# Side-chain replacements in a minibinder against a coatomer delta domain

The starting design was a 64-residue minibinder with two helices and connecting loops, and it could not be placed on its target with any confidence. That target was the MHD domain of the probable coatomer subunit delta from *Caenorhabditis elegans*. All structures and changes in binding described here were computed, and none was checked by experiment.

Target sequence: REVVHVRTEEKINTRVSRDGGLESGEVQATVTLSIGSPEFIPISIKMNNGSAAGTQLQVHPNLDKKEWQSSSTLKIKPNGKPYPVNSDVGILKWKMALSEEEQLPISFNCWPQESSDGVQVNIEYTLQREDITLNNVRIIVPLPTATAPSVGECDGEYEYHKTKNVIVWSLAVIDSSNSSGTLEFSVPNGHCDHFFPVSVGFTSENLFVPITVQKVVKNDGSPVTYSVETTFNSENFEIV

Starting binder: SIDENYKPTDSETFIGLSIMFEKFFDFLVGVDGDDLIEDIFKGAPVTEDERVLIRKTIKANKEN

Folding the sequences together gives this model.
């Protein structure tokens, strides 16, 4: 970690209808700056702004909004207060409302089917962003009975949790090489509604809205060595 | 403790504004300090020390 360090934390919250469509969805992010030495207070941070239409961005009030608008550069405004040393401060944030399921980084089809012999459940995922790798993906499905499900096809791994009566479907990585996958299981009795909500958890080092650091310079244009830390995580991601 | 006549340093002013910026996304209009402080504190996870710093930061910015 360098003396100049930029952290971006992005989160998605969404509720997806089991019948298709998005009930709600939003992605939010905050960029924080840490400077460990007064030598680096007079810096500018140029960003690659890969935001799409519908992304609302704000810069810290002490930064020059004209510089951001003209060149995607985070720079203290004229006569602005300098950056603090040894304190993490937010300098840029954005949010993006999601209105369609096709905008999600990953989508799911969940269809339980009742019969006289019980309920057969099929779940498929589809990665919808080739530029995003999802790590530690967990898909948690509630079960109607306190018996272990009978698992058929399973990409990745699964685990039955008796105490909470759920099946947990896990994939260490979802990327373009395994962009779709399936879990099939059955239970001896129950109703389709018993398998919802399905909860989805993941982490990623790729941003949903790709706004990234391009370079850091001092006022005289000389380069500054910096480090970055980037996370994009699910917060509340449910199929209802 | 922070007394009533204390003026924040430049660093404290930047940090106070950053607390507002980080915690309150829908801060889209010109700031009247009193109105903003009441909206910020509704349901926000803000400590009493942070509330005091925010108020002094907003006051100092309005005077400049």
């Amino acid at each position: 970690r360098e003396v100049v360090h930029v952290r971006t934390e992005e989160k998605i919250n969404t509720r997806v209808s089991r019948d298709g469509g998005l009930e709600s969805g939003e992605v939010q992010a905050t960029v924080t700056l840490s400077i460990g030495s007064p030598e680096f207070i007079p810096i500018s941070i140029k960003m690659n702004n890969g935001s799409a239409a519908g992304t609302q961005l704000q810069v810290h009030p002490n930064l020059d909004k004209k510089e951001w608008q003209s060149s995607s550069t985070l720079k203290i405004k004229p006569n602005g207060k300098p950056y603090p040393v040894n304190s993490d401060v937010g300098i840029l944030k954005w949010k993006m409302a999601l209105s369609e399921e096709e905008q999600l980084p990953i989508s799911f089809n969940c269809w339980p089917q009742e019969s006289s012999d019980g309920v057969q459940v099929n779940i498929e995922y589809t990665l919808q962003r080739e530029d995003i790798t999802l790590n530690n993906v967990r898909i948690i499905v509630p079960l109607p009975t306190a018996t272990a499900p009978s698992v058929g096809e399973c990409d990745g791994e699964y685990e039955y949790h008796k105490t909470k009566n759920v099946i947990v479907w896990s994939l260490a990585v979802i990327d373009s090489s395994n962009s779709s996958g399936t879990l099939e299981f059955s239970v001896p009795n129950g109703h389709c509604d018993h398998f919802f909500p399905v909860s989805v958890g993941f982490t990623s080092e790729n941003l949903f809205v790709p706004i990234t650091v391009q370079k850091v310079v001092k006022n005289d244009g000389s380069p500054v060595t910096y480090s970055v830390e980037t996370t994009f995580n699910s917060e509340n991601f449910e199929i209802v | 403790s922070i007394d009533e006549n204390y003026k924040p340093t430049d660093s404290e002013t930047f940090i106070g504004l950053s607390i507002m910026f980080e915690k309150f996304f829908d801060f889209l209009v010109g700031v009247d300090g009193d109105d903003l402080i009441e909206d910020i504190f509704k349901g926000a996870p803000v400590t009493e020390d942070e509330r005091v710093l925010i108020r002094k930061t907003i006051k100092a910015n309005k005077e400049n």

Each variant was made from the current lead, initially the starting design. All replacements were in the binder.

## Variant 1

Asparagine in place of Ser18, glutamine in place of Phe24, tyrosine in place of Phe25 and tryptophan in place of Asn64 were together predicted to be neutral. Helix 1 became more polar and the chain gained an aromatic end, but the binder still had no convincing position. The starting design was kept.

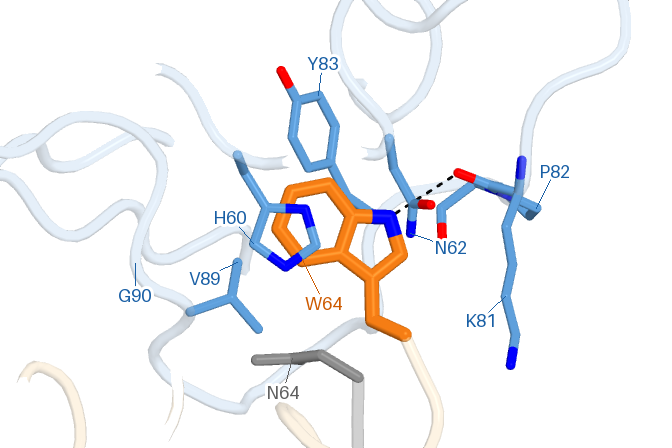
Tryptophan (orange) in place of Asn64 (gray), with the old binder overlaid on the new pose and target residues including His60, Asn62 and Tyr83 in blue. Only one of the repeated predictions is pictured each time, with dashes for its possible hydrogen bonds; a bond that most other predictions lack is treated as absent in the text.

## Variant 2

Phenylalanine in place of Pro8, aspartate in place of Ser11, methionine in place of Phe21 and valine in place of Thr57 made no predicted difference. Placement remained uncertain, leaving no dependable contacts to compare, and the set was dropped.

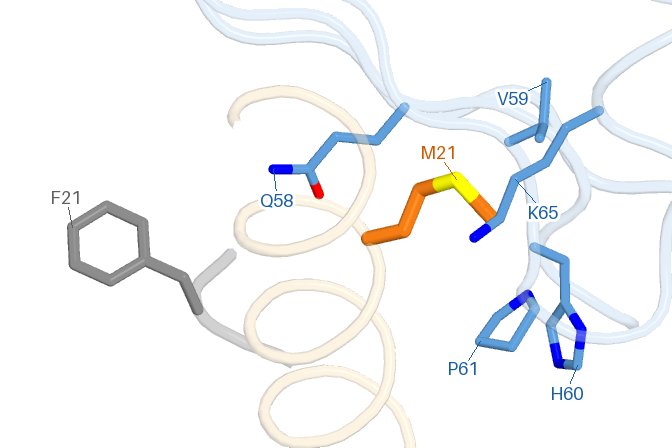
Methionine in place of Phe21, in overlay, with target Gln58, His60 and Pro61.

## Variant 3

With tyrosine in place of Asp10 and glutamine in place of Phe14, the prediction was as poor as before. Early helix 1 lost a charge and traded one aromatic site for another without finding a clear binding mode. Neither replacement was kept.

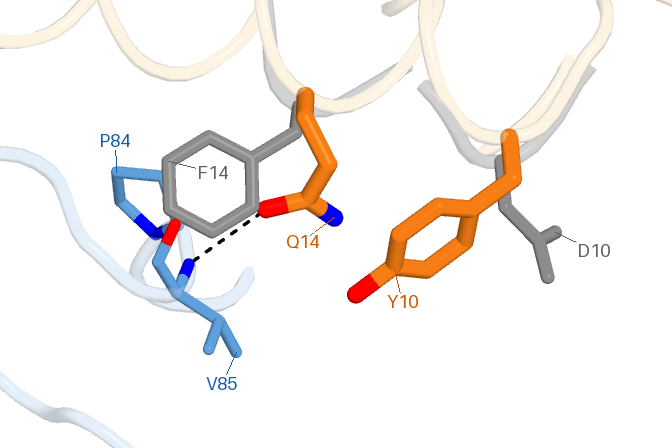
Glutamine in place of Phe14 and tyrosine in place of Asp10, in overlay, with target Pro84 and Val85.

## Variant 4

Isoleucine in place of Glu22 and aspartate in place of Phe25 were predicted to be neither helpful nor harmful. In effect, a negative charge moved one helical turn and a ring disappeared. The complex stayed unresolved, and the current lead stood.

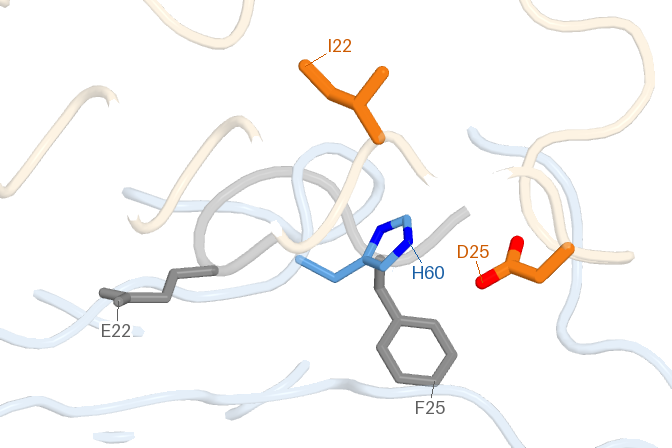
Aspartate in place of Phe25 and isoleucine in place of Glu22, in overlay, with target His60.

## Variant 5

The combination of isoleucine in place of Thr13, aspartate in place of Ser18 and tryptophan in place of Phe21 left predicted binding equally poor. Extra bulk and a new acid on helix 1 yielded no trustworthy interface, and the variant was set aside.

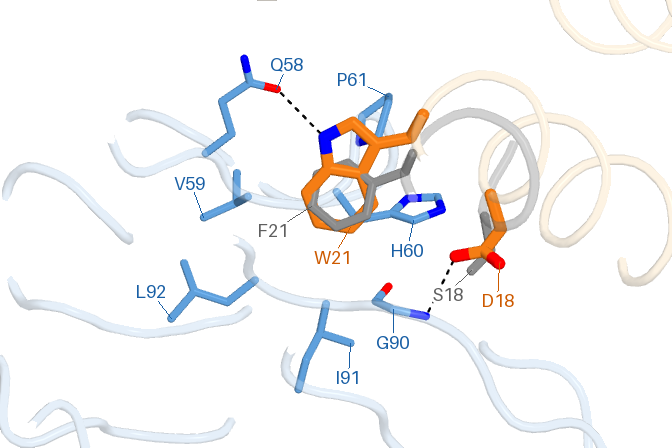
Tryptophan in place of Phe21 and aspartate in place of Ser18, with target Gln58, His60 and Gly90.

## Variant 6

Next came isoleucine in place of Phe14, glutamate in place of Ser18 and glutamine in place of Asp26, a set predicted to be neutral. Shifting a negative charge two turns and removing a ring did not settle the binder's position. The starting design remained the current lead.

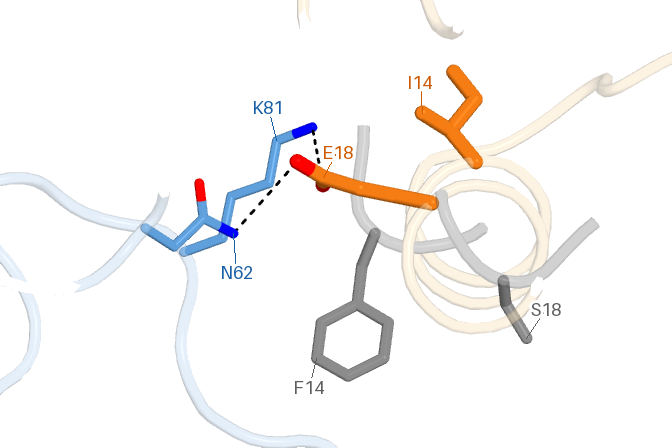
Isoleucine in place of Phe14 and glutamate in place of Ser18, in overlay, with target Asn62 and Lys81.

## Variant 7

Tryptophan in place of Ile15, glutamine in place of Phe25 and threonine in place of Phe27 brought no predicted change. The far end of helix 1 became more polar, but the pose stayed doubtful and nothing was carried forward.

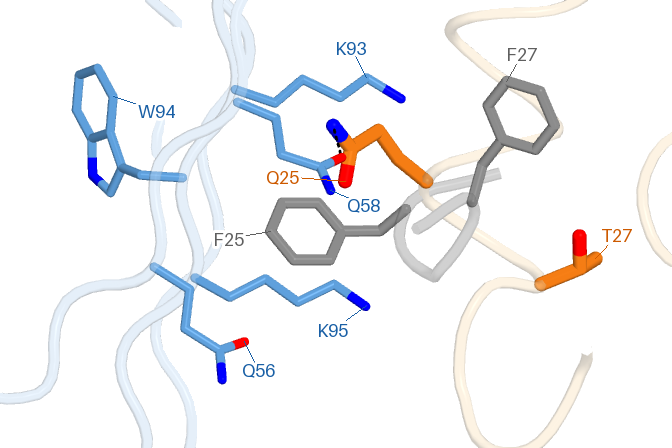
Glutamine in place of Phe25 and threonine in place of Phe27, with target Gln56, Lys93 and Trp94.

## Variant 8

Leucine in place of Pro8 and aspartate in place of Ser11 were predicted to be slightly helpful, and this variant became the current lead. Neither it nor its parent had a reliable pose, so contacts could not explain the gain. Aspartate near a helix's N-terminus can stabilize it, although the same replacement brought no evident benefit within variant 2.

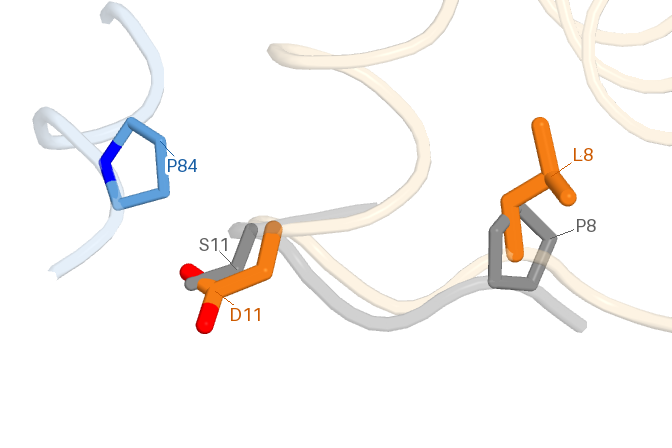
Aspartate in place of Ser11 and leucine in place of Pro8, with target Pro84.

## Variant 9

Tryptophan in place of Asp11, with tyrosine in place of both Leu17 and Ser18, was predicted to be harmful. Three new rings may have crowded helix 1, but without a credible pose before or after, that remained a guess. The current lead was unchanged.

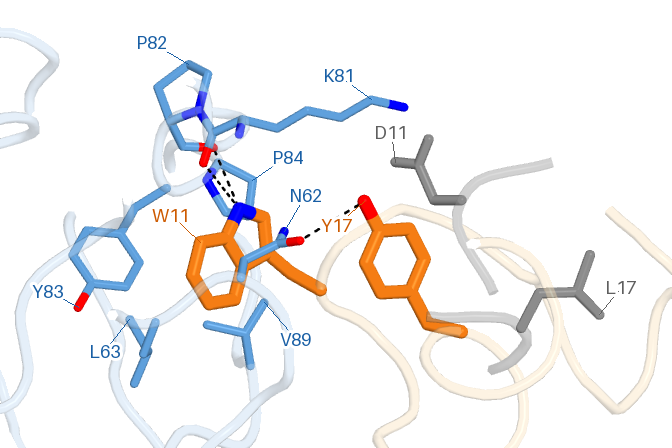
Tryptophan in place of Asp11 and tyrosine in place of Leu17, in overlay, with target Asn62, Tyr83 and Pro84.

## Variant 10

Methionine in place of Phe21, serine in place of Ile37, threonine in place of Ile40 and isoleucine in place of Val52 were predicted to be very helpful. All four passed into the current lead.

For the first time, the binder had a well-defined position. Its Met21 lay against target Gln58, Val59 and the strand from Gly90 to Lys93, while the other three new residues made no consistent contact with the target. A flexible, unbranched side chain plausibly fitted these strands better than a rigid ring. Still, methionine had not sufficed in variant 2, and removing two hydrophobic loop residues may have contributed indirectly.

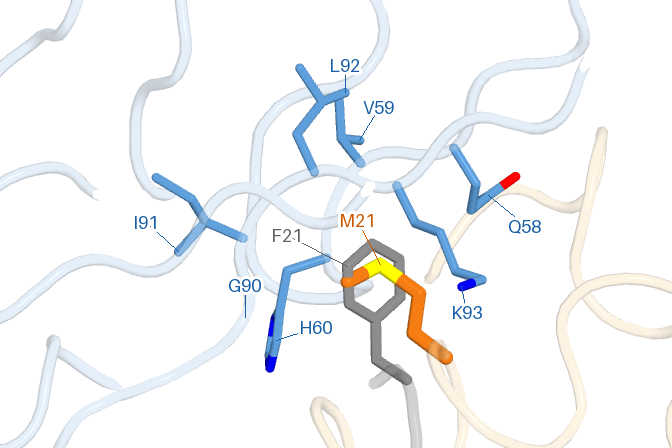
Methionine in place of Phe21, with target Gln58 to His60 and Gly90 to Lys93.

## Variant 11

Histidine in place of each of Ile15, Glu22 and Val29 was predicted to be very harmful. The defined pose vanished, and the variant was discarded.

Binder Glu22 had formed a salt bridge with target Lys93 and a hydrogen bond with target Thr30, whereas Ile15 and Val29 had only grazed the surface. Mostly uncharged histidine would be a poor partner for lysine, making the lost acid a likely contributor, though it was not tested alone.

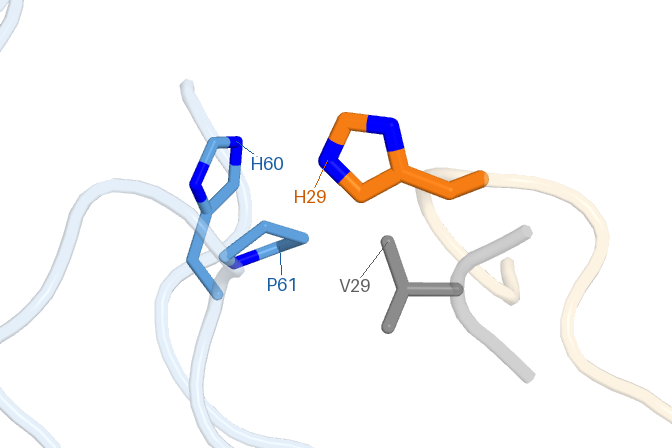
Histidine in place of Val29, in overlay, with target His60 and Pro61.

## Variant 12

For leucine in place of Ser18, asparagine in place of Leu28 and proline in place of Val31, the predicted effect was strongly harmful. The binder could no longer be placed reliably, so the current lead stayed.

Binder Ser18 had hydrogen-bonded to target His60 and the backbone of Gly90. Binder Val31 had made a backbone hydrogen bond to target Gln58, and Leu28 had brushed target Gln58 and Pro61. Leucine is bulkier than serine and has no hydroxyl, while proline restricts the backbone and lacks an amide hydrogen. Either could have disrupted these bonds.

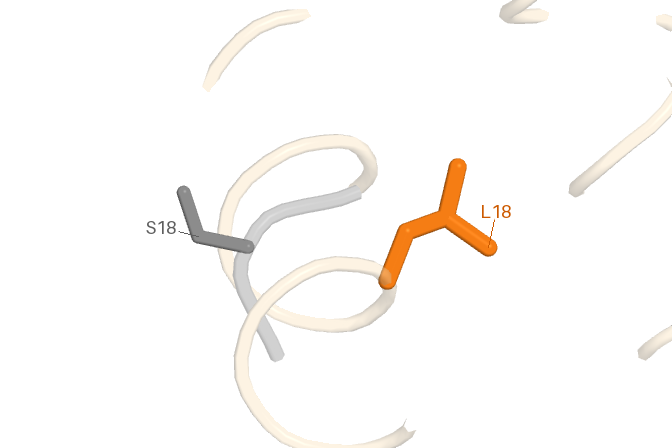
Leucine in place of Ser18, in overlay, with no target residue near enough to draw.

## Variant 13

Histidine in place of Phe14, aspartate in place of Met21 and asparagine in place of Phe25 were predicted to be severely harmful and were not retained.

Binder Phe14 had nestled among target His60, Asn62, Ile76, Lys81 to Pro84 and Val89. Binder Phe25 had covered target Gln56 to Gln58 and Lys93 to Lys95, with Met21 between the two rings along the same helix face. With all three made polar, no clear pose remained. Lost hydrophobic packing was the probable cause, although each position's share was unknown.

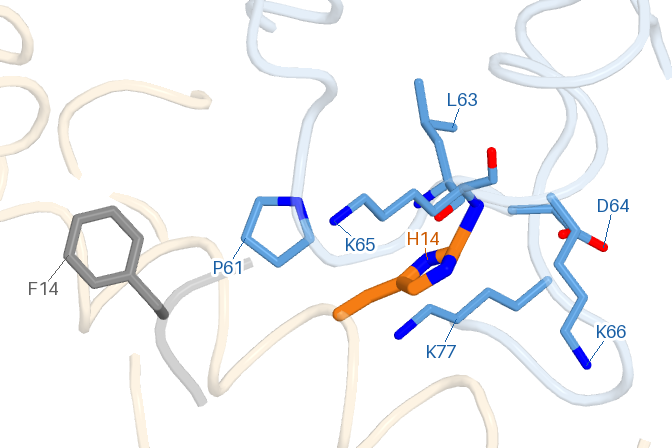
Histidine in place of Phe14, in overlay, with target Pro61, Leu63 and Lys77.

## Variant 14

Serine in place of Asp11, leucine in place of Met21 and valine in place of Ile52 were predicted to be harmless, performing about as well as the current lead without displacing it.

Serine touched target Pro84 as aspartate had, and position 52 still lacked lasting target contact. Leucine kept target Gln58 and Ile91 to Lys93, exchanging Val59 and Gly90 for His60, which suggested that another aliphatic side chain could serve here.

Elsewhere, binder Asp10, Phe14 and Ile15 gained packing against target Pro82, Ile91 and Pro84, respectively. This may have offset the lost polar links from binder Gly30, Asp32 and Asn61 to target Lys65, Lys77 and Asn62.

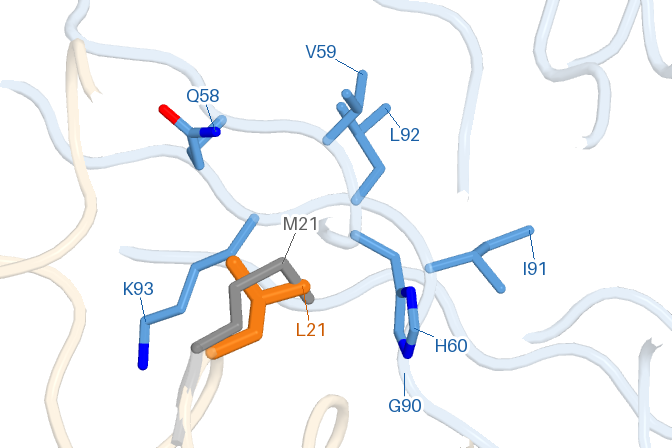
Leucine in place of Met21, with target Gln58, His60, Leu92 and Lys93.

## Variant 15

Pairing serine in place of Asp11 with phenylalanine in place of Met21 was predicted to be harmful, and the current lead was kept.

Serine again touched target Pro84. The ring retained all of methionine's partners and added target His60 and Pro61. Its binder neighbors gained some contacts too, but Phe14 lost target Ile76, Ser18 stopped packing against target Gly90, and Glu22 lost its hydrogen bond to target Thr30.

Because serine had been tolerated in variant 14, phenylalanine was the likelier cause, perhaps by nudging the helix out of its best fit. Touching more residues did not ensure a better prediction.

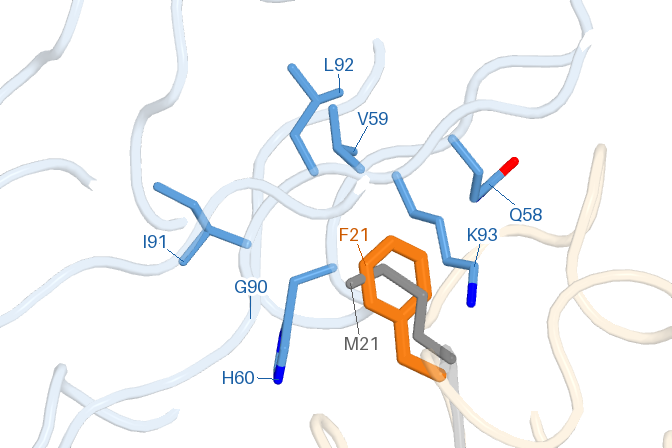
Phenylalanine in place of Met21, with target Gln58, His60, Gly90 and Lys93.

## Variant 16

Methionine in place of Gly16, leucine in place of Ile19 and methionine in place of Lys56 were predicted to be helpful, and the variant became the current lead.

None of these positions held a persistent target contact before or after, so direct contacts did not explain the gain. Methionine and leucine favor helices more than glycine and isoleucine do, and may have steadied helix 1. The three effects were not separated.

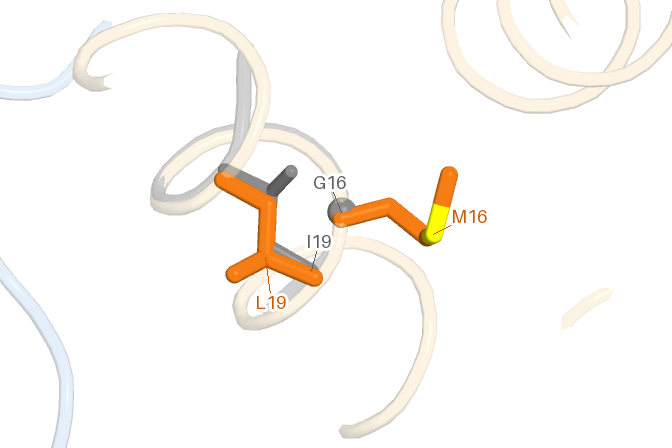
Methionine in place of Gly16 and leucine in place of Ile19, with no target residue near enough to draw.

## The resulting design

Variant 16 was the best overall, with far better predicted binding than the start and a confidently modelled interface. It combined the replacements from variants 8, 10 and 16.

Final binder: SIDENYKLTDDETFIMLSLMMEKFFDFLVGVDGDDLSEDTFKGAPVTEDERILIRMTIKANKEN

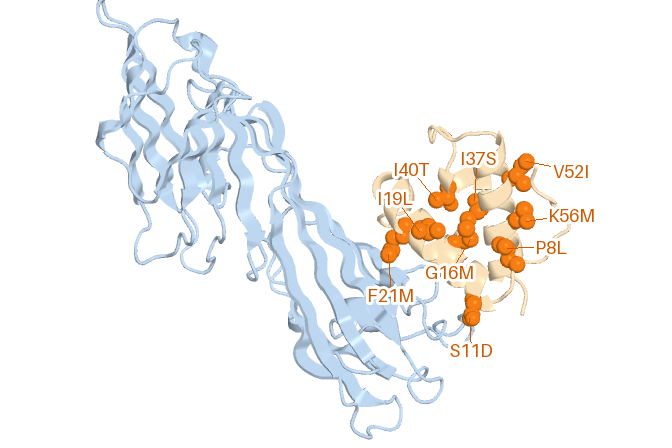
The final complex, with the target in pale blue, the binder in pale orange and side chains that differ from the start as orange spheres.

## What this target wants from a binder

The predictions favored one hydrophobic helix face laid across the target's strands and neighboring loops. Binder Phe14 sat by the target's Lys81 to Pro84 loop, Phe25 lay over the strands carrying target Gln58 and Trp94, and position 21 did best with methionine or leucine. Small, polar Ser18 supplied hydrogen bonds to target His60 and Gly90.

Around that core, the favored design met target lysines with acids: binder Asp10 paired with Lys81, Glu22 with Lys93, Asp26 with Lys95 and Asp34 with Lys77. The binder's backbone at Gly30 and Val31 bonded to target Gln58, and helix-friendly residues away from the interface may also have helped.

The predictions disfavored sets that made positions 14, 21 and 25 polar, returned phenylalanine to 21, put a bulky residue at 18, removed the acid at 22 or placed proline at 31. Each of those cautions was inferred from replacements made in combination.